Mutating a nanobody against CyaY

The site on the iron donor protein CyaY from Pseudomonadota poses a mixed chemical problem. Its strands present carboxylates and lysine beside aliphatic and aromatic groups and a patch of alanine and glycine, so a binder must cover nonpolar surface without stranding charges. All structures and outcomes here are model predictions, and none comes from an experiment.

Target: MDDKQFFIIIRKTFSALEHCIDQWNIKHDLVIDINTEANVFEIEFENLKKIILNSQPPMHELWMASELGAYHFSYDLEKNVWEDTRGNGSFEDIFFRDSIRLSGIDFVIESLNIY

Starting nanobody: QVQLVESGGGLVQAGGSLRLSCAASGRDLSSYTLGWFRQAPGKEREIVGAIRWSDGSTYYADSVRGRVTISRDYAQNTVYLQMNSLKPEDTAVYYCAAGVVGDKDGAADPGYYAYWGQGTQVTVSS

Computed backbone of the complex, before any changes:
């Protein structure tokens, strides 16, 4: 995967997350805050807990951090999924799990459709 | 977004002291941990210490324990790194970073820090 492909996949990932958070705000009547830069996507739940995502272009990785842990994901082009480099699962699964754990809200889960 | 600007670096003699500042802007810091990292030429970036903004709890790397102090100033949104008894081995670029860290073991992992300053050079001469 070259740098151009990586940047495109990161933009698609951040766009999908923005849509996901917008839908959660609508469906659950919330004001979850989003702050997005080119390489950082920050989510703040109503209880002030956060998930922060950042891109790591040198490694072609997506990094995710919260008080629950930190994860490094590499993109599998055949499966079209971010996979934890240490085998803990997909980005999508960990992101949904930790969003529920941090916020205490049982979010409606729909696939992010990152490809 | 969080913007971080380090200052206070420079040339200092061994045994001397230096105070670095990290001015933060853009967002309220109350949910962040602020970390100081350093990187010597040809080496990986390493933790010096960190402070949780909300409660002031601190972490220090063993290599600097007893020689550094991290403090915060709420009014100026600034974190300080006071370094004493400086050694030539402390020569590095010092970075301020911000992130969210749940436990003390995570404070040393750069993966928890999404926001980074540009760095300030500290040079300790013998």
């Amino acid at each position: 995967m070259d740098d151009k492909q990586f940047f495109i996949i990161i933009r698609k990932t951040f766009s999908a997350l923005e849509h996901c958070i917008d839908q959660w705000n609508i469906k659950h009547d919330l004001v979850i805050d989003i702050n997005t830069e080119a390489n950082v996507f920050e989510i703040e739940f109503e209880n002030l807990k956060k998930i922060i995502l950042n891109s790591q272009p040198p490694m072609h990785e997506l990094w995710m951090a919260s008080e629950l842990g930190a994860y490094h994901f590499s993109y599998d082009l055949e499966k079209n999924v971010w996979e934890d480099t240490r085998g803990n699962g997909s980005f999508e699964d960990i992101f949904f799990r930790d969003s529920i754990r941090l916020s205490g809200i049982d979010f409606v889960i729909e696939s992010l459709n990152i490809y | 977004q969080v913007q971080l600007v380090e200052s206070g670096g420079g040339l200092v003699q061994a045994g001397g002291s230096l105070r670095l500042s990290c001015a933060a802007s853009g967002r309220d810091l109350s949910s962040y941990t602020l970390g100081w990292f350093r990187q010597a030429p040809g080496k990986e970036r390493e933790i010096v210490g960190a402070i949780r903004w909300s409660d002031g709890s601190t972490y220090y790397a063993d290599s600097v324990r007893g020689r550094v102090t991290i403090s915060r100033d709420y009014a100026q949104n600034t974190v300080y790194l006071q370094m004493n008894s400086l050694k030539p081995e402390d020569t590095a670029v010092y970075y301020c970073a911000a992130g969210v860290v749940g436990d003390k073991d995570g404070a040393a992992d750069p993966g928890y820090y999404a926001y980074w300053g540009q760095g300030t050079q500290v040079t300790v001469s013998s």

Numbering runs sequentially along each chain rather than by an antibody scheme. Mutated residues belong to the nanobody, and their contact partners to the target. Each mutant is made from the current lead, initially the starting nanobody, and compared with it.

Mutant 1 is Y32W/V100P. In CDR1, Y32 hydrogen-bonds to target E42 and rests against E42 and K50, while V100 in CDR3 contacts K50, I52 and S66. Predicted binding is much weaker than that of the current lead. No reliable pose emerges. Proline may distort CDR3, but the two effects cannot be separated.

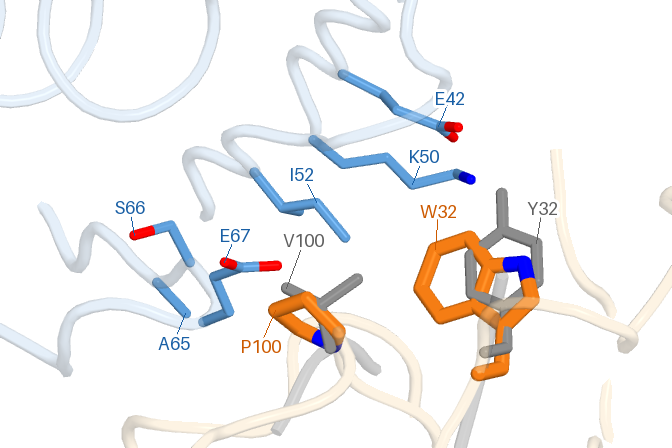
V100P and Y32W near target E42, K50 and I52, with old side chains gray, new ones orange and target residues blue. Dashes in these pictures mark polar contacts in a single prediction; the text goes by what most predictions agree on, which may be fewer bonds.

Mutant 2 is D28T/G102D/Y112F. D28 in CDR1 has no stable partner; in CDR3, G102 grazes E67 and Y112 lies over G69 and A70. Affinity is estimated to be lower than the current lead's. The pose shifts: F112 meets W63, A65 and A70, D102 meets G69, and T28 brushes E44 and K50. New hydrogen bonds reach L48 and N54, but nanobody Q1 loses E37 and A114 loses I52. The rearrangement apparently costs more than it returns.

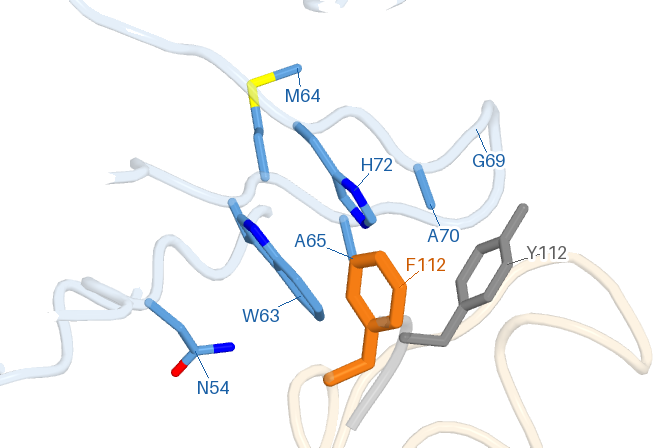
Y112F beside target W63, A65, G69 and A70.

Mutant 3 is R27Q/Y32H/V100I. R27 in CDR1 forms salt bridges with target D33 and E42, though it sits near the like-charged K50. Y32 touches E42 and K50, and V100 touches K50, I52 and S66. Modelled engagement wanes sharply, leaving no dependable pose. Altering two partners of E42 at once may outweigh any relief of charge repulsion.

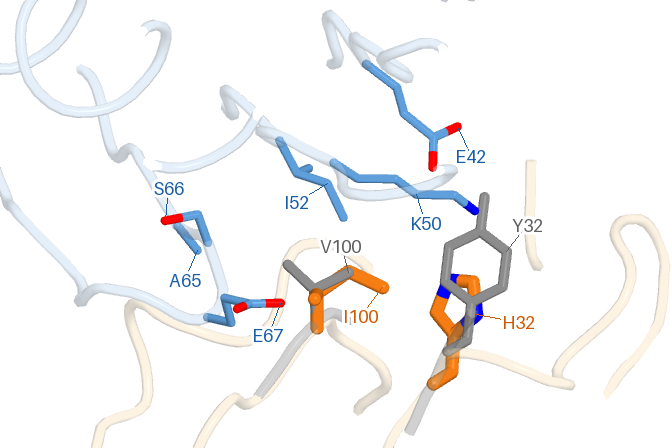
V100I and Y32H with target E42, K50, I52 and S66.

Mutant 4 is S31Q/Y32P. S31 in CDR1 hydrogen-bonds to K50, next to where Y32 meets E42. Scoring suggests far poorer binding, and the complex cannot be placed with confidence. Proline removes the aromatic ring and constrains the backbone, while glutamine may be too long to reproduce the serine's bond.

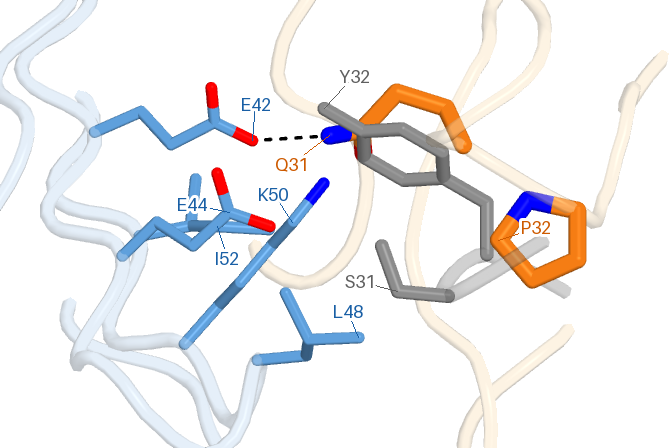
Y32P and S31Q near target E42, L48 and K50.

Mutant 5 is R27Q/Y32K, replacing the arginine that pairs with D33 and E42 and the tyrosine that contacts E42 and K50. Frankly, the prediction looks like a big step backward, with no settled pose. Lysine could in principle pair with E42, but it lacks a flat packing face and would bring positive charge toward K50.

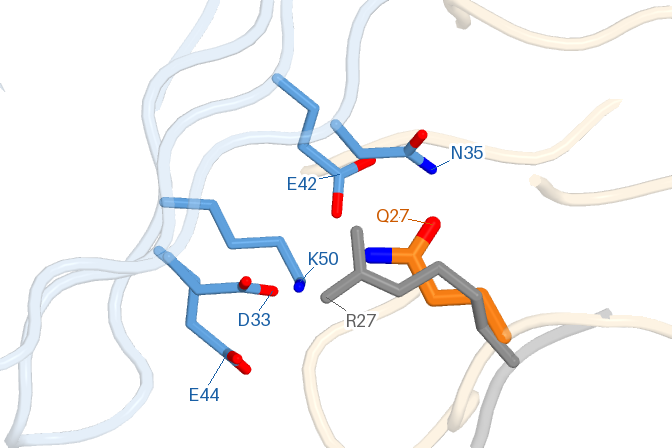
R27Q, laid onto the earlier design's pose, near target D33, E42 and K50.

Mutant 6 is L34M/V101G/Y112K. L34 in CDR1 makes no lasting contact, V101 in CDR3 brushes E67, and Y112 covers G69 and A70. Binding is computed to be weaker than the current lead's. K112 lies along A65, G69 and A70 and hydrogen-bonds to the S66 backbone, while M34 and G101 have no steady partners. Burying a charge on this small-residue patch may be costly, as may the extra flexibility of glycine.

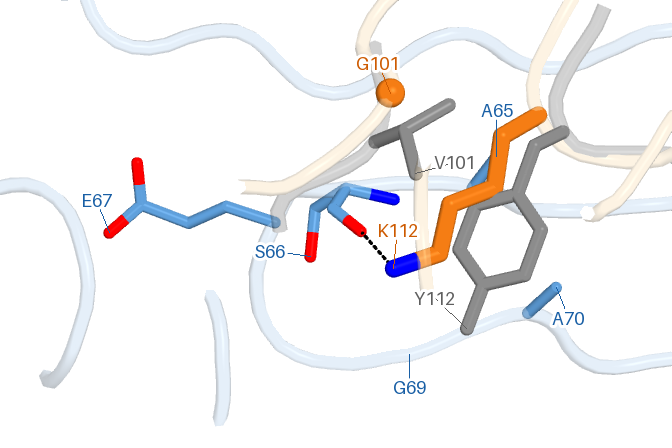
Y112K and V101G with target A65, S66, E67, G69 and A70.

Mutant 7 is G102P/Y112F. G102 only skims E67, and Y112 sits on G69 and A70. Estimated affinity is lower than that of the current lead. P102 now touches G69, F112 contacts A65 and A70, and nanobody A114 trades I52 for V40. This echoes mutant 2, but both alter positions 102 and 112 together, so either the glycine or the tyrosine hydroxyl could be what matters.

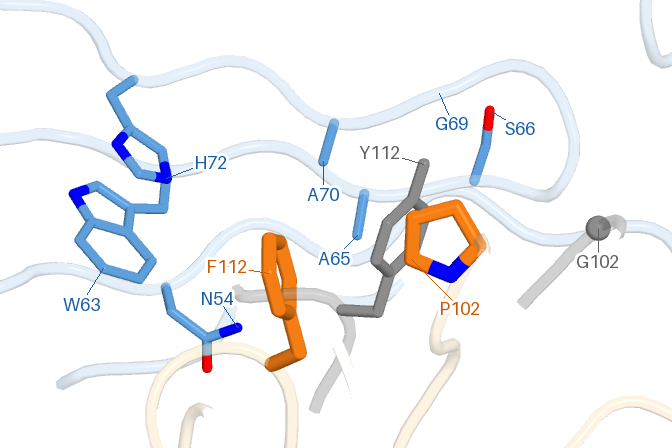
Y112F and G102P near target A65, G69 and A70.

Mutant 8 is R27K/G111P. R27 bridges to D33 and E42, and G111 in CDR3 hovers at the edge of W63, A65, A70 and H72. Predicted engagement drops steeply, and no credible pose remains. Lysine keeps the charge without arginine's broad hydrogen-bonding head, and proline restricts the loop; either could be responsible.

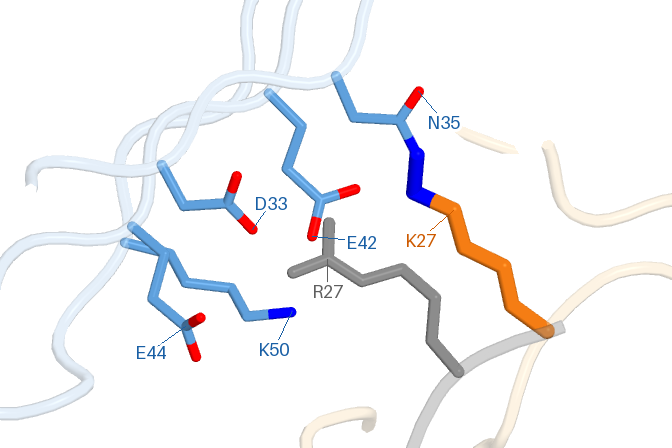
R27K beside target D33, E42 and K50.

Mutant 9 is S31N/Y115R. S31 bonds to K50, while Y115 in CDR3 leans on V40 and hydrogen-bonds to E42. The model suggests much poorer binding and finds no trustworthy pose. Arginine might suit the carboxylate, but it is probably a poor substitute for a ring against V40. The share due to asparagine is unknown.

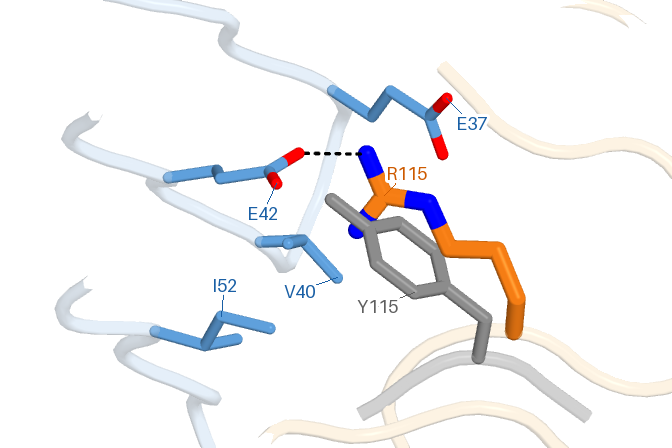
Y115R with target E37, V40, E42 and I52.

Mutant 10 is S30D/G111A. S30 in CDR1 has no regular partner, and G111 lies just within reach of W63, A65, A70 and H72. In the prediction this looks like an improvement, and it becomes the current lead. A111 nestles against W63 and H72, while D30 makes no steady contact. The added methyl plausibly fills a gap beside the two rings, though an indirect contribution from D30 is possible.

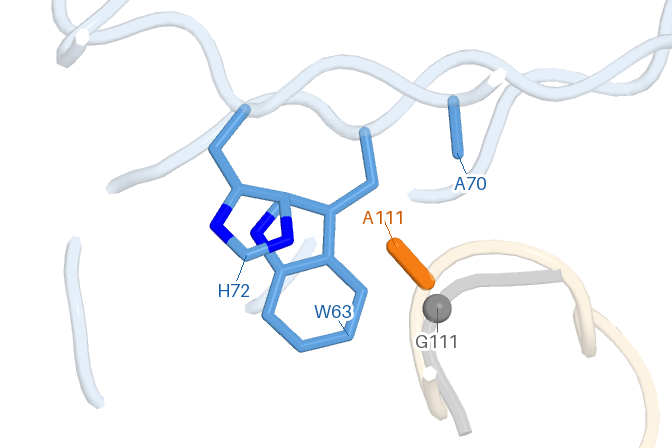
G111A beside target W63, A70 and H72.

Mutant 11 is Y32E/G102F. Y32 engages E42 and K50, and G102 lightly touches S66 and E67. Predicted binding is far weaker than that of the current lead, with no clear pose. Glutamate would put a negative charge where tyrosine bonds to the acidic E42, and phenylalanine may be too bulky for the glycine's place.

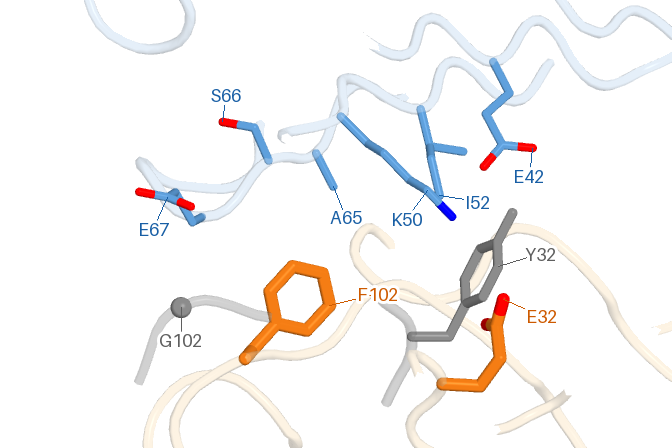
Y32E and G102F near target E42, K50, S66 and E67.

Mutant 12 is Y32F/V100L/Y115N. Both tyrosines hydrogen-bond to E42, with Y32 also against K50 and Y115 against V40; V100 now contacts K50, I52, A65 and S66. Affinity is estimated to be far below the current lead's, and the pose is unresolved. Losing both phenolic hydroxyls may leave E42 poorly satisfied, while leucine may not fit where valine does.

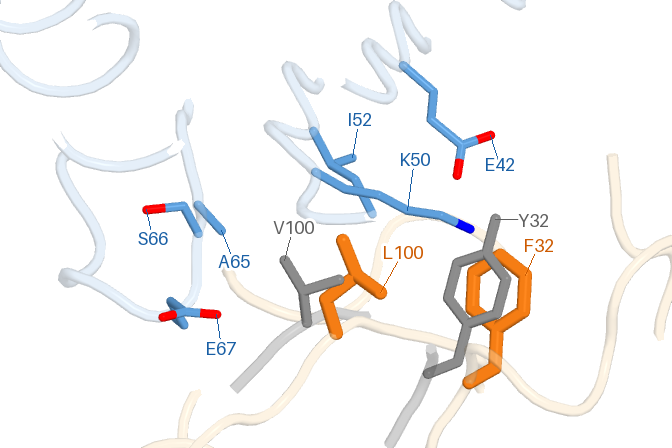
V100L and Y32F with target E42, K50, I52 and A65.

Mutant 13 is A111S/Y115L. A111 sits against W63 and H72, and Y115 spans V40 and E42. Computed engagement falls off sharply. The pose moves, S111 only grazes A65, A70 and H72, and L115 keeps V40 but cannot bond to E42. The nanobody thus gives up both a nonpolar contact and a polar anchor, which probably compound each other.

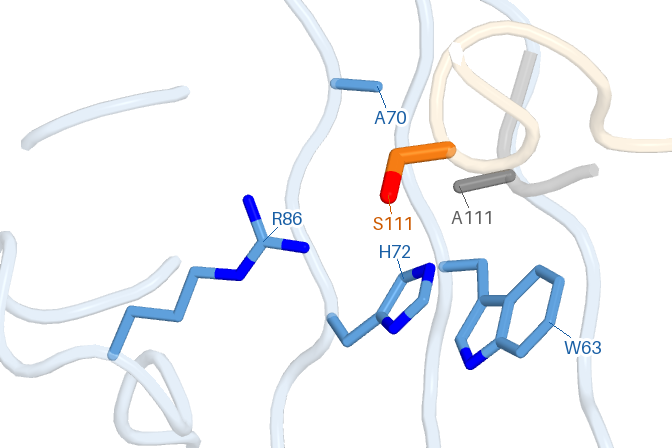
A111S near target W63, A70, H72 and R86.

Mutant 14 is Y32W/P110L. Y32 contacts E42 and K50, and P110 in CDR3 makes only glancing contact with W63. Scoring suggests better binding, so this becomes the current lead. W32 loses the hydrogen bond but covers E42, K50 and I52, and L110 settles against W63. Nanobody S31 regains its bond to K50, and D109 picks up A70 and a hydrogen bond to H72. Broader nonpolar contact may explain the gain. Since tryptophan is tolerated here, V100P becomes the likelier culprit in mutant 1.

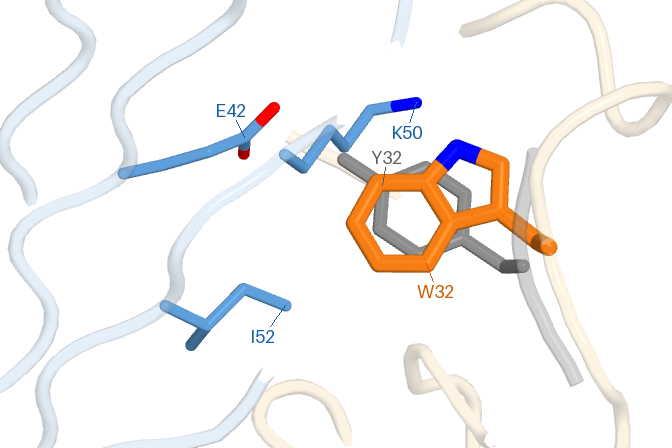
Y32W with target E42, K50 and I52.

Mutant 15 is S31R/D109E/Y112W. S31 bonds to K50; D109 in CDR3 contacts A70, hydrogen-bonds to H72 and forms a salt bridge with R86; Y112 covers A65, G69 and A70. The prediction looks like a major step backward and yields no convincing pose. All three side chains grow, which may crowd the interface, and arginine would face the positive K50.

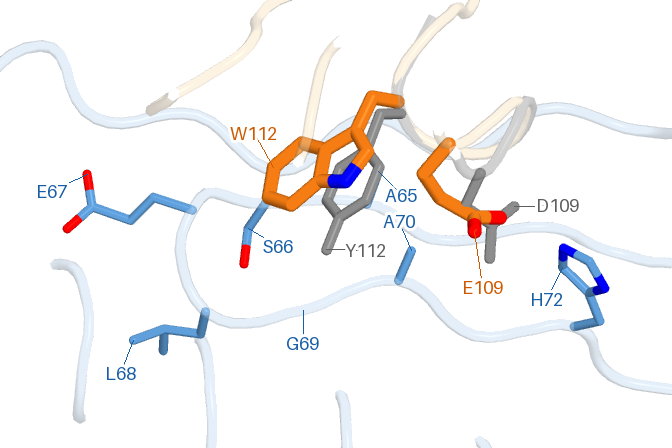
Y112W and D109E near target A65, G69, A70 and H72.

Mutant 16 is R27A/Y115F. In the current lead, R27 forms a salt bridge with E42, and Y115 bonds to the same glutamate while resting on V40. Binding is predicted to be weaker than the current lead's. F115 retains V40, but A27 has no lasting partner. Both links to E42 are gone, the likely cost, although a pose survives without them.

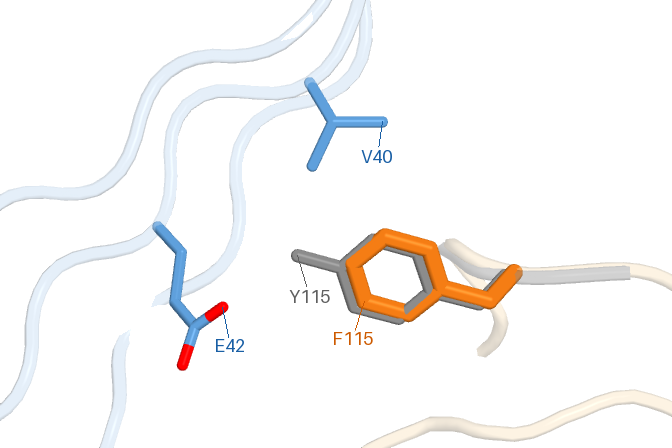
Y115F beside target V40 and E42.

Mutant 17 is G102L/Y112W. G102 brushes S66 and E67, and Y112 lies across A65, G69 and A70. Estimated affinity is much lower than the current lead's, with no reliable placement. Y112W is shared with mutant 15, hinting that an indole is too large here, but every mutant replacing G102 has also lost ground.

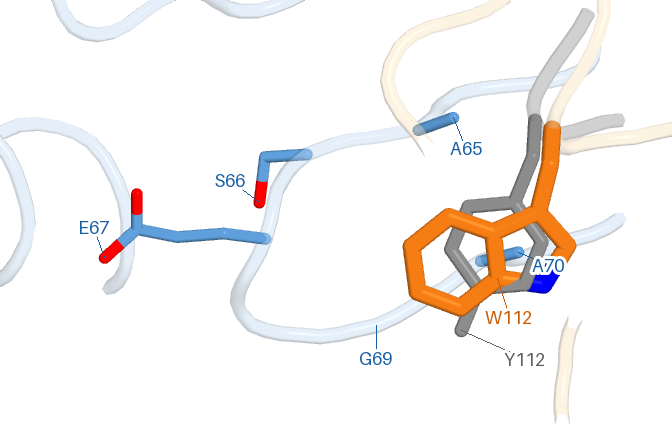
Y112W with target A65, G69 and A70.

Mutant 18 is D28E/W32Y/L34I. D28 and L34 have no steady partners, while W32 covers E42, K50 and I52. Predicted engagement intensifies, and this becomes the current lead. Y32 gives up I52 but restores the hydrogen bond to E42; nanobody A114 gains N54, and D109 loses some packing with H72. E28 and I34 make no stable contact, so any effect of theirs is presumably indirect. The restored bond may help, and tryptophan is evidently not needed to retain the gain of mutant 14.

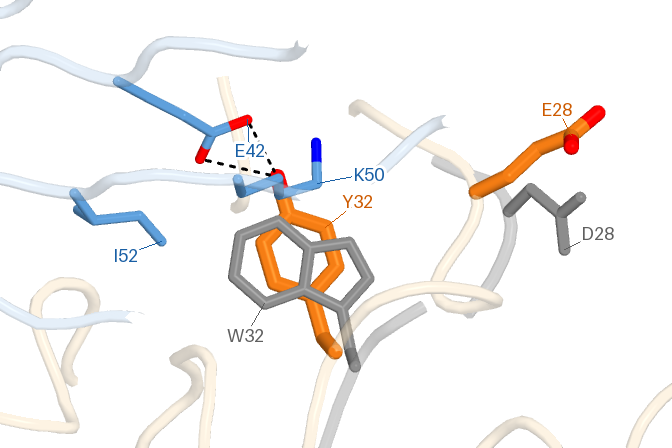
W32Y and D28E near target E42, K50 and I52.

Mutant 18 is the best design overall. It carries D28E/S30D/L34I/P110L/G111A relative to the start, and is predicted to bind far better, with a confidently modelled interface.

Final nanobody: QVQLVESGGGLVQAGGSLRLSCAASGRELDSYTIGWFRQAPGKEREIVGAIRWSDGSTYYADSVRGRVTISRDYAQNTVYLQMNSLKPEDTAVYYCAAGVVGDKDGAADLAYYAYWGQGTQVTVSS

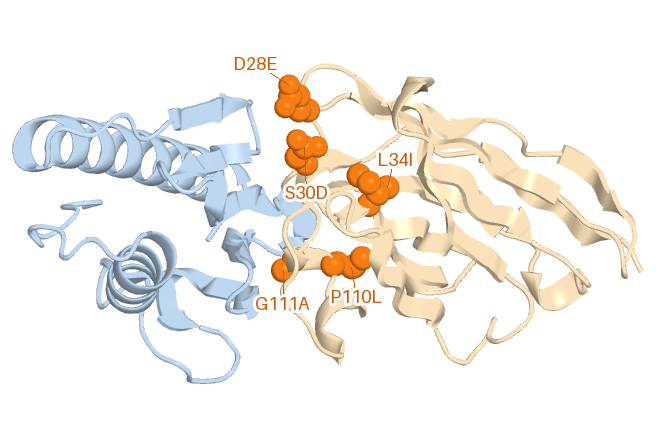
The final complex, with the target pale blue, the nanobody pale orange and side chains that differ from the start as orange spheres.

The predictions favor a binder that surrounds target E42 with a salt bridge from R27 and hydrogen bonds from Y32 and Y115, whose rings also cover K50 and V40. Tryptophan is tolerated at position 32. A small hydroxyl at position 31 suits target K50, and valine at position 100 fits among K50, I52, A65 and S66.

Further along CDR3, the predictions favor nonpolar contact with target W63 from leucine at 110 and alanine at 111, a short carboxylate at 109 for H72 and R86, and tyrosine at 112 over A65, G69 and A70. Because every mutant combines mutations, these preferences remain inferences. The changes to avoid, on this evidence, are stripping E42 of its partners, adding positive charge beside K50, placing proline at 32, 100 or 111, and enlarging G102 or Y112.